# Reshaping a nanobody against a Bacteroidota phage protein

The surface this nanobody covers is a stretch of strands and neighboring loops, rich in aromatic side chains and dotted with acidic ones. It belongs to a phage protein from a Bacteroidota bacterium, and the sequence used may be just one domain. All structures and binding effects here come from computer prediction, not from experiments.

Target sequence: MKQITIEKLKPGDQIFAFDWSLQKWIKCKVNQIEKYVITLENIEGNLKGFVFYEMPETLTNPDYYKQAG

Starting nanobody, 124 residues: QVQLVESGGGLVQAGGSLKVSCAASGRGFSLYYMAWFRQAPGKEREFVSGIDYRGDTHYADSVKGRFTISRDNTKNTVSLQMDSLKPEDTAVYYCAASTFRSLKVFRESLFQYWGQGTQVTVSS

Predicted starting complex, target first:
Amino acid sequence: MKQITIEKLKPGDQIFAFDWSLQKWIKCKVNQIEKYVITLENIEGNLKGFVFYEMPETLTNPDYYKQAG
Amino acid sequence: QVQLVESGGGLVQAGGSLKVSCAASGRGFSLYYMAWFRQAPGKEREFVSGIDYRGDTHYADSVKGRFTISRDNTKNTVSLQMDSLKPEDTAVYYCAASTFRSLKVFRESLFQYWGQGTQVTVSS
């Protein structure tokens, strides 16, 4: 897994978001990319289908997000 | 999709302590940035404290060192321990949740879910 490069990210891409409660990387899908907001959706686990938002700055932090290899 | 209910408010003497709690129902509590805001009579609602999904905390300058926020993802609760209370802390305290997992700007408009509030009154 590698650090996310926003310029290469596109809708439909699958990435990993760290779930702090479970201490596990959870697969999610990029639903939409806007200038200041990235929309994500969990695609596995008991929160499958849950949509959440992230700022691009945080998406590139490898403590929180990584690309699937 | 989440519902928030505050409790623990009341009347307390200046210099005293009080703990307010927020119970969340629904899905996804562990993913939210959770916060407390407050609104005193005649004033705008203001950020008090927040805690992100991994437990990192933020405080307004006016409460740093006196207030402590915590969360329990197994009980779906967020709590605010308030020590060394002053009359100016008198307000309705609101629990709020943002669908952003972490934040660095704590504007009211970034929070999608709100409780109905609990009154805290600090008498001199």

Residues are numbered sequentially along each chain, not by an antibody scheme. At the outset, the nanobody's CDR1 loop lies against target Leu47 and Phe50, and CDR2 meets target Trp20 and Tyr64. CDR3 runs along the strand carrying target Phe52 and Tyr53. Each mutant is built on the current lead and compared with it, beginning with the starting nanobody. Replacements always refer to the binder.

1. Leu31Gly and Thr99Ile. Leu31 in CDR1 rests against target Leu47 and Phe50, while Thr99 in CDR3 forms a backbone-to-backbone hydrogen bond with target Tyr53. The mutant is expected to be a weaker binder. It cannot be placed reliably on the target, so its contacts are unknown. Glycine removes a hydrophobic side chain and loosens the loop, a plausible cost, but isoleucine may share the blame.

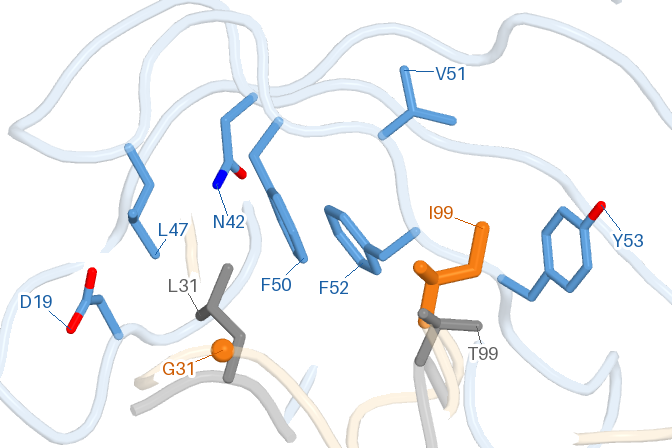
Leu31Gly and Thr99Ile near target Leu47, Phe50 and Tyr53, with old side chains in gray, new ones in orange and target residues in blue. In every panel, a dashed line is a polar contact in that particular model; only those that persist from model to model count as bonds in the text.

2. Tyr32Asp and Leu103Ile. Tyr32 in CDR1 leans on target Phe50, and Leu103 in CDR3 only grazes target Met55. A weaker binder is expected, and the modelled complex is too uncertain to read. Putting a small, charged aspartate beside a phenyl ring may be unfavorable, though the two replacements cannot be judged separately.

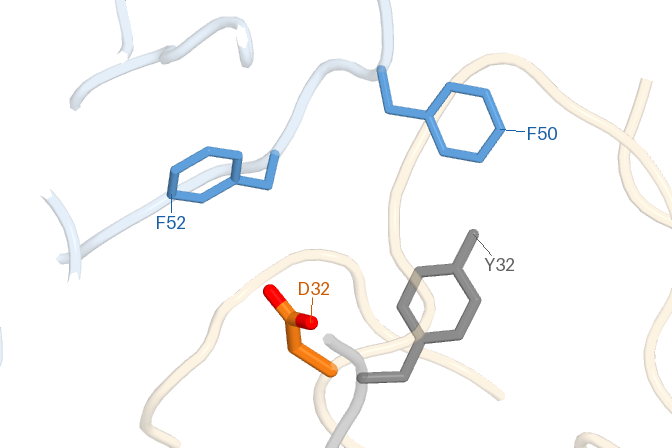
Tyr32Asp beside target Phe50 and Phe52.

3. Gly28Ser and Leu103Met. Gly28 in CDR1 brushes target Leu47 and Phe50, and Leu103 has its light contact with target Met55. This pair is expected to make a weaker binder, with no dependable position on the target. Glycine allows backbone shapes that other residues resist, so serine might strain the loop, but methionine's effect is unknown.

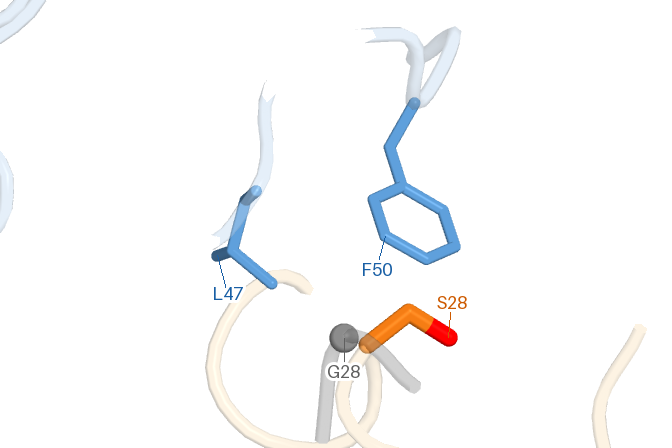
Gly28Ser next to target Leu47 and Phe50.

4. Tyr32Phe and Arg54Gln. Tyr32 contacts target Phe50, while Arg54 in CDR2 lies against target Trp20 and Tyr64 and hydrogen-bonds with both. The prediction is a weaker binder whose placement is unresolved. One replacement removes a hydroxyl and the other a positive charge, and nothing here shows which matters.

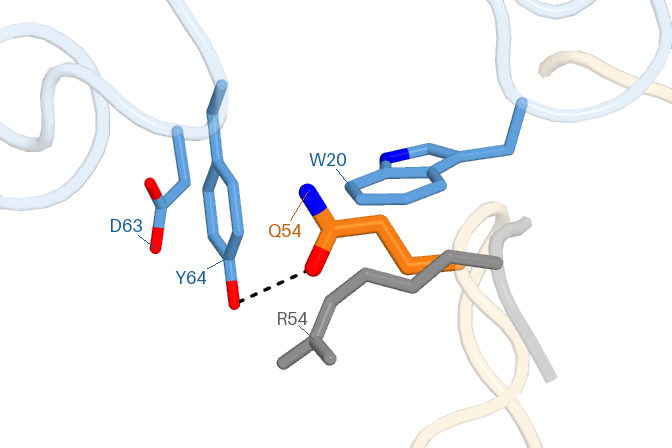
Arg54Gln among target Trp20, Asp63 and Tyr64.

5. Leu31Tyr. The leucine sits against target Leu47 and Phe50. With tyrosine there, the nanobody is expected to be a stronger binder, and it becomes the current lead. Tyr31 keeps those neighbors, reaches target Phe52 and Asp19, and hydrogen-bonds to target Asp19 and Asn42. Binder Thr99 also settles against target Tyr53. Tyrosine probably suits this spot because its ring covers a hydrophobic patch while its hydroxyl finds polar partners at the rim.

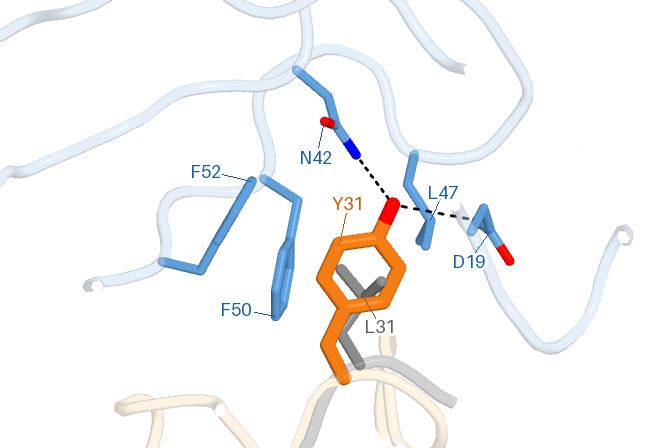
Leu31Tyr with target Asp19, Asn42, Leu47, Phe50 and Phe52.

6. Thr99Leu and Lys104Arg. Thr99 touches target Tyr53 and bonds to its backbone. Lys104 in CDR3, paired with target Glu57 in the starting design, has no lasting partner in the current lead. The mutant is expected to be a much stronger binder, and both replacements are carried forward. Leu99 preserves the backbone bond and lies against target Phe52 as well as Tyr53, while Arg104 shows no consistent contact at this stage. A larger hydrophobic side chain among aromatic rings is an appealing explanation, but neither replacement is tested alone.

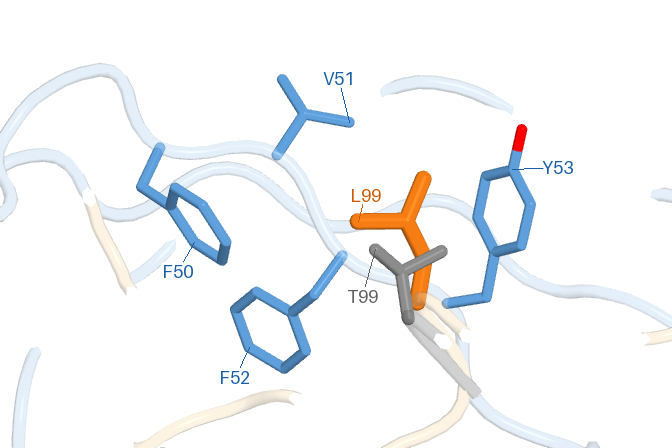
Thr99Leu along target Phe50, Val51, Phe52 and Tyr53.

7. Tyr32Asn and Gln112Tyr. In the current lead, Tyr32 rests on target Phe50 and Gln112 in CDR3 touches target Tyr53. The result is expected to be a much weaker binder. Asn32 only skims Phe50, Tyr112 finds no regular partner, and binder Leu99 loses target Phe52. Giving up the ring at position 32 could account for this, although the change at 112 may contribute.

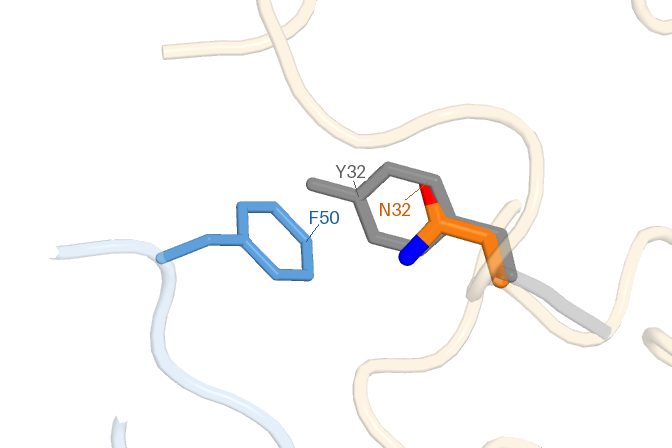
Tyr32Asn beside target Phe50.

8. Arg27Lys and Leu103Val. Arg27 in CDR1 hydrogen-bonds to the backbone of target Asn46 and Lys48 and lies along target Leu47, while Leu103 grazes target Met55. A much weaker binder is expected. Lys27 loses those hydrogen bonds and makes only glancing contact with target Leu47 and Phe50. Val103 is out of steady reach of the target, and binder Leu99 slips from target Phe52. Arginine's broad guanidinium group may bridge backbone carbonyls in a way lysine cannot, though valine's share is unknown.

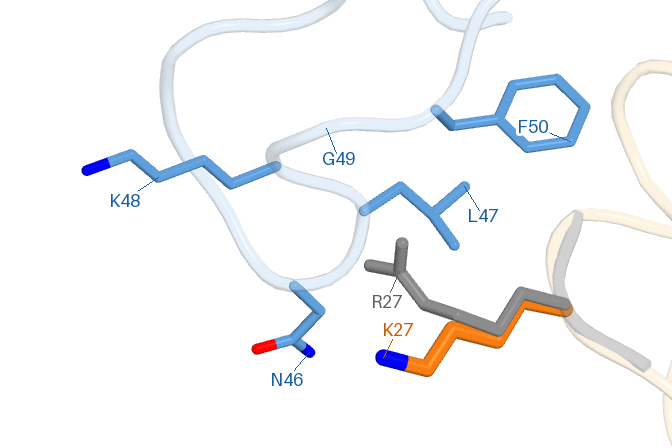
Arg27Lys by the target segment running from Asn46 to Phe50.

9. Gly28Val, Tyr31Ile, Tyr32Val and Phe100Ile. The three CDR1 residues all border target Phe50, with Tyr31 also bonding to target Asp19 and Asn42. Phe100 in CDR3 covers target Val37, Tyr53, Glu54 and Met55. Together these replacements are expected to give a much weaker binder, and no trustworthy complex emerges. Three aromatic rings and a glycine give way to stiff, branched side chains, so both lost contact surface and loop distortion are possible causes.

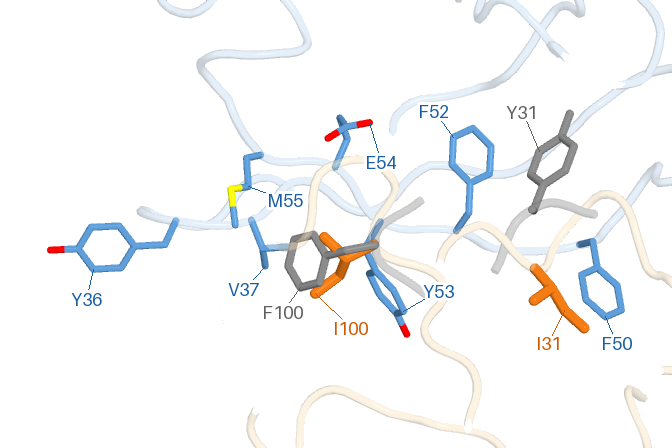
Tyr31Ile and Phe100Ile with target Val37, Phe50, Phe52, Tyr53 and Met55.

10. Arg101Lys. This CDR3 arginine lies against target Phe52 and hydrogen-bonds to target Tyr65 and the backbone of target Phe18. The lysine version is expected to be a weaker binder. It retains the Phe52 and Tyr65 interactions but drops the bond to Phe18. Since the charge is unchanged, arginine's reach and additional hydrogen-bond donors are the likely advantage.

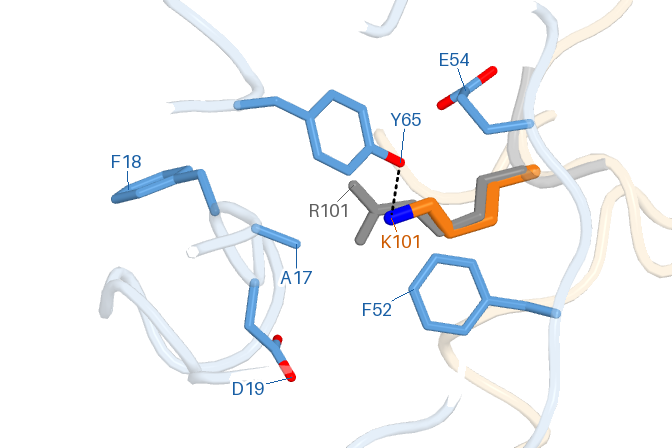
Arg101Lys among target Phe18, Phe52 and Tyr65.

11. Tyr32Trp. The tyrosine's partner is target Phe50. Enlarging the ring is expected to yield a weaker binder. Trp32 still meets Phe50 but adds no new partner, and binder Leu99 loses target Phe52. The bulkier ring may disturb the fit between CDR1 and CDR3, which suggests that being aromatic is not enough here.

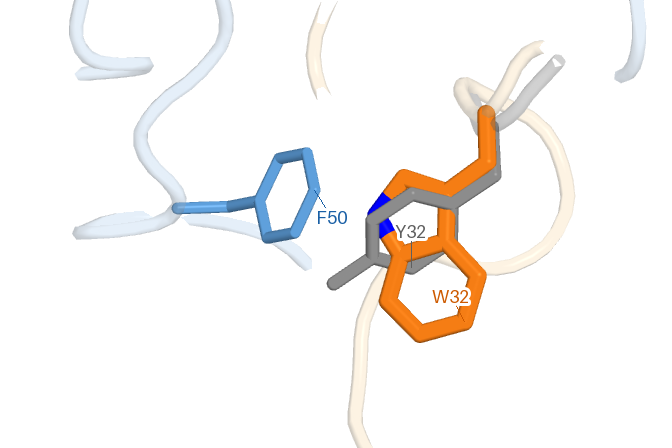
Tyr32Trp against target Phe50.

12. Gly28Thr. The glycine makes only light contact with target Leu47 and Phe50. This mutant is expected to be a much weaker binder. Thr28 and binder Leu99 now press against target Phe50, and binder Tyr53 gains target Tyr64. However, binder Arg27 loses its bond to the backbone of target Lys48, and Leu99 leaves target Phe52. A side chain at 28 probably shifts the loop, an idea consistent with the serine and valine mutants. Added contact need not mean a better fit.

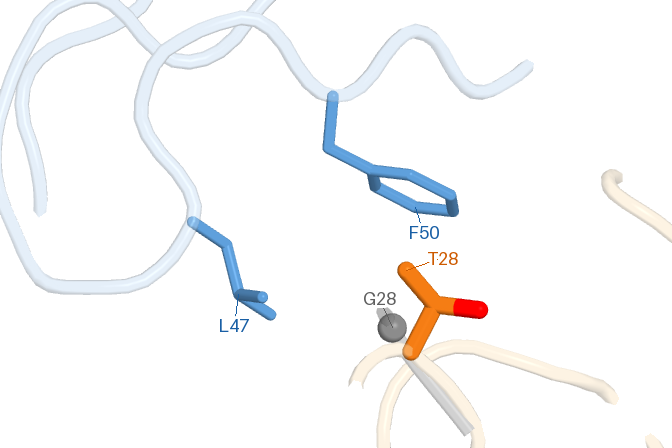
Gly28Thr next to target Leu47 and Phe50.

13. Met34Phe, Tyr53Thr, Phe100His and Gln112Asp. Met34 in CDR1 has no regular target partner, and binder Tyr53 in CDR2 rests on target Trp20. Phe100 covers target Val37, Tyr53, Glu54 and Met55, and Gln112 touches target Tyr53. The combination is expected to be a stronger binder, so all four replacements enter the current lead. Thr53 meets target Trp20 and Tyr64, His100 keeps target Val37 and Tyr53, and Phe34 and Asp112 make no lasting contact. Binder Asp52 gains a hydrogen bond to target Tyr64, and binder Arg54 forms a salt bridge with target Asp63. Binder Tyr31 loses its bond to target Asp19, while Leu99 trades target Phe52 for Phe50, so losing Phe52 need not be costly in itself. The smaller threonine may let CDR2 sit closer, but no single replacement can take the credit.

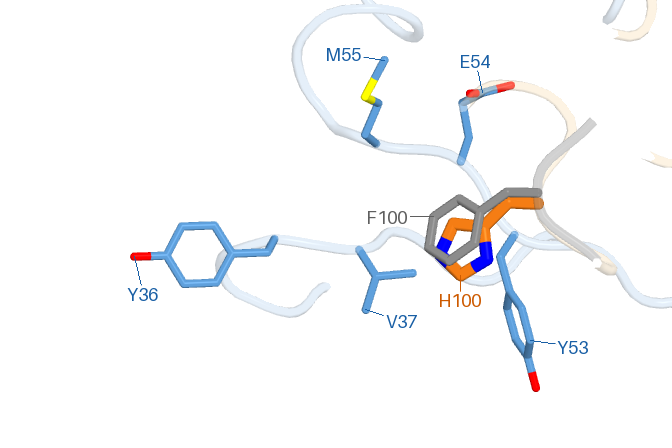
Phe100His with target Val37, Tyr53, Glu54 and Met55.

14. Arg54Tyr and Leu103Ser. Arg54 lies against target Trp20 and Tyr64, hydrogen-bonds to Tyr64 and pairs with target Asp63. Leu103 brushes target Met55. The prediction is a much weaker binder. Tyr54 stays by Tyr64 but leaves Trp20 and Asp63, touching target Thr58 and bonding to target Glu54 and Tyr65 instead. Ser103 still grazes Met55, and binder Asp52 loses its bond to Tyr64. The rigid ring may dislodge CDR2, though serine could also alter CDR3.

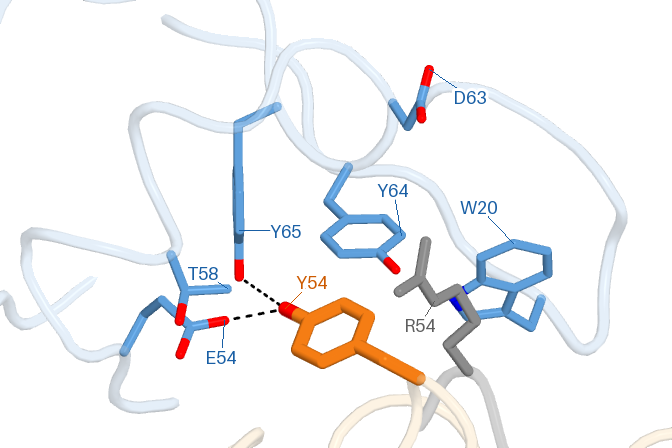
Arg54Tyr among target Trp20, Glu54, Thr58, Asp63, Tyr64 and Tyr65.

15. Arg54Ser. The same arginine, with its contacts to target Trp20, Asp63 and Tyr64, is replaced alone. The mutant is expected to be an about equally strong binder, and the current lead stays. Ser54 gives up the salt bridge but keeps Trp20, Tyr64 and the hydrogen bond to Tyr64. Binder Arg101 gains a bond to that tyrosine's backbone. The charge at 54 therefore looks dispensable, and staying against the two rings may matter more.

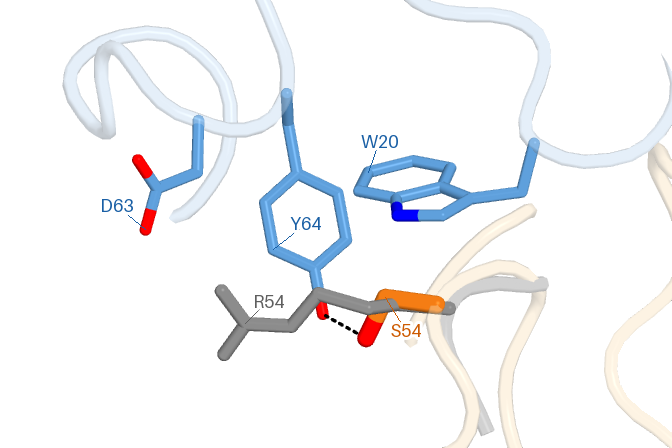
Arg54Ser beside target Trp20, Asp63 and Tyr64.

16. Arg27His, Tyr31Arg, Asp56Ile and Leu103Phe. Arg27 bonds to the backbone of target Asn46 and Lys48, and Tyr31 covers the patch around target Phe50 while bonding to target Asn42. Asp56 in CDR2 hydrogen-bonds to target Tyr64, and Leu103 skims target Met55. A much weaker binder is expected, with too uncertain a placement to assign contacts. Disrupting hydrogen bonds in both CDR1 and CDR2 may be responsible, but the individual effects cannot be separated.

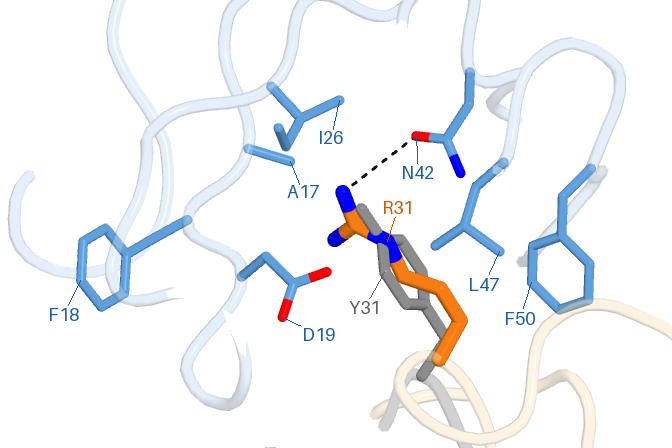
Tyr31Arg with target Asp19, Asn42, Leu47 and Phe50.

The best design overall is mutant 13, which carries Leu31Tyr, Met34Phe, Tyr53Thr, Thr99Leu, Phe100His, Lys104Arg and Gln112Asp. It is expected to be a much stronger binder than the starting nanobody, and its interface is modelled with confidence. In that final complex, binder Arg104 forms a salt bridge with target Glu57, Ser102 hydrogen-bonds to target Glu54 and Thr58, and framework residue Asn73 touches target Ser21.

Final sequence: QVQLVESGGGLVQAGGSLKVSCAASGRGFSYYYFAWFRQAPGKEREFVSGIDTRGDTHYADSVKGRFTISRDNTKNTVSLQMDSLKPEDTAVYYCAASLHRSLRVFRESLFDYWGQGTQVTVSS

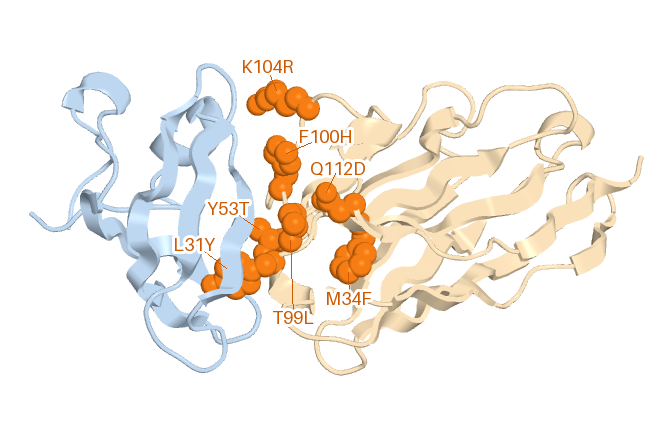
The whole final complex, with the target in pale blue, the binder in pale orange and side chains that differ from the start as orange spheres.

For this target, the predictions favor a binder that covers the aromatic surface and finds hydrogen bonds around its edge. In CDR1, that means tyrosine at 31 to span target Leu47, Phe50 and Phe52 and reach Asn42, and tyrosine at 32 against Phe50. Arginine at 27 appears suited to the backbone of target Asn46 and Lys48, with glycine beside it at 28.

In CDR3, the favored design has a hydrophobic leucine at 99, its backbone bonded to target Tyr53, and a ring at 100 over target Val37 and Tyr53. Arginine at 101 links target Phe18 and Tyr65, and arginine at 104 can pair with target Glu57. In CDR2, threonine at 53 and either arginine or serine at 54 fit against target Trp20 and Tyr64, with aspartates at 52 and 56 bonding to Tyr64.

The clearest things to avoid, according to the predictions, are threonine at 28, tryptophan at 32 and lysine at 101, each tested alone. Lysine at 27, small residues at 32, tyrosine at 54 and replacements of Leu103 also appear only in designs predicted to be weaker, but always alongside other changes, so those warnings are less certain.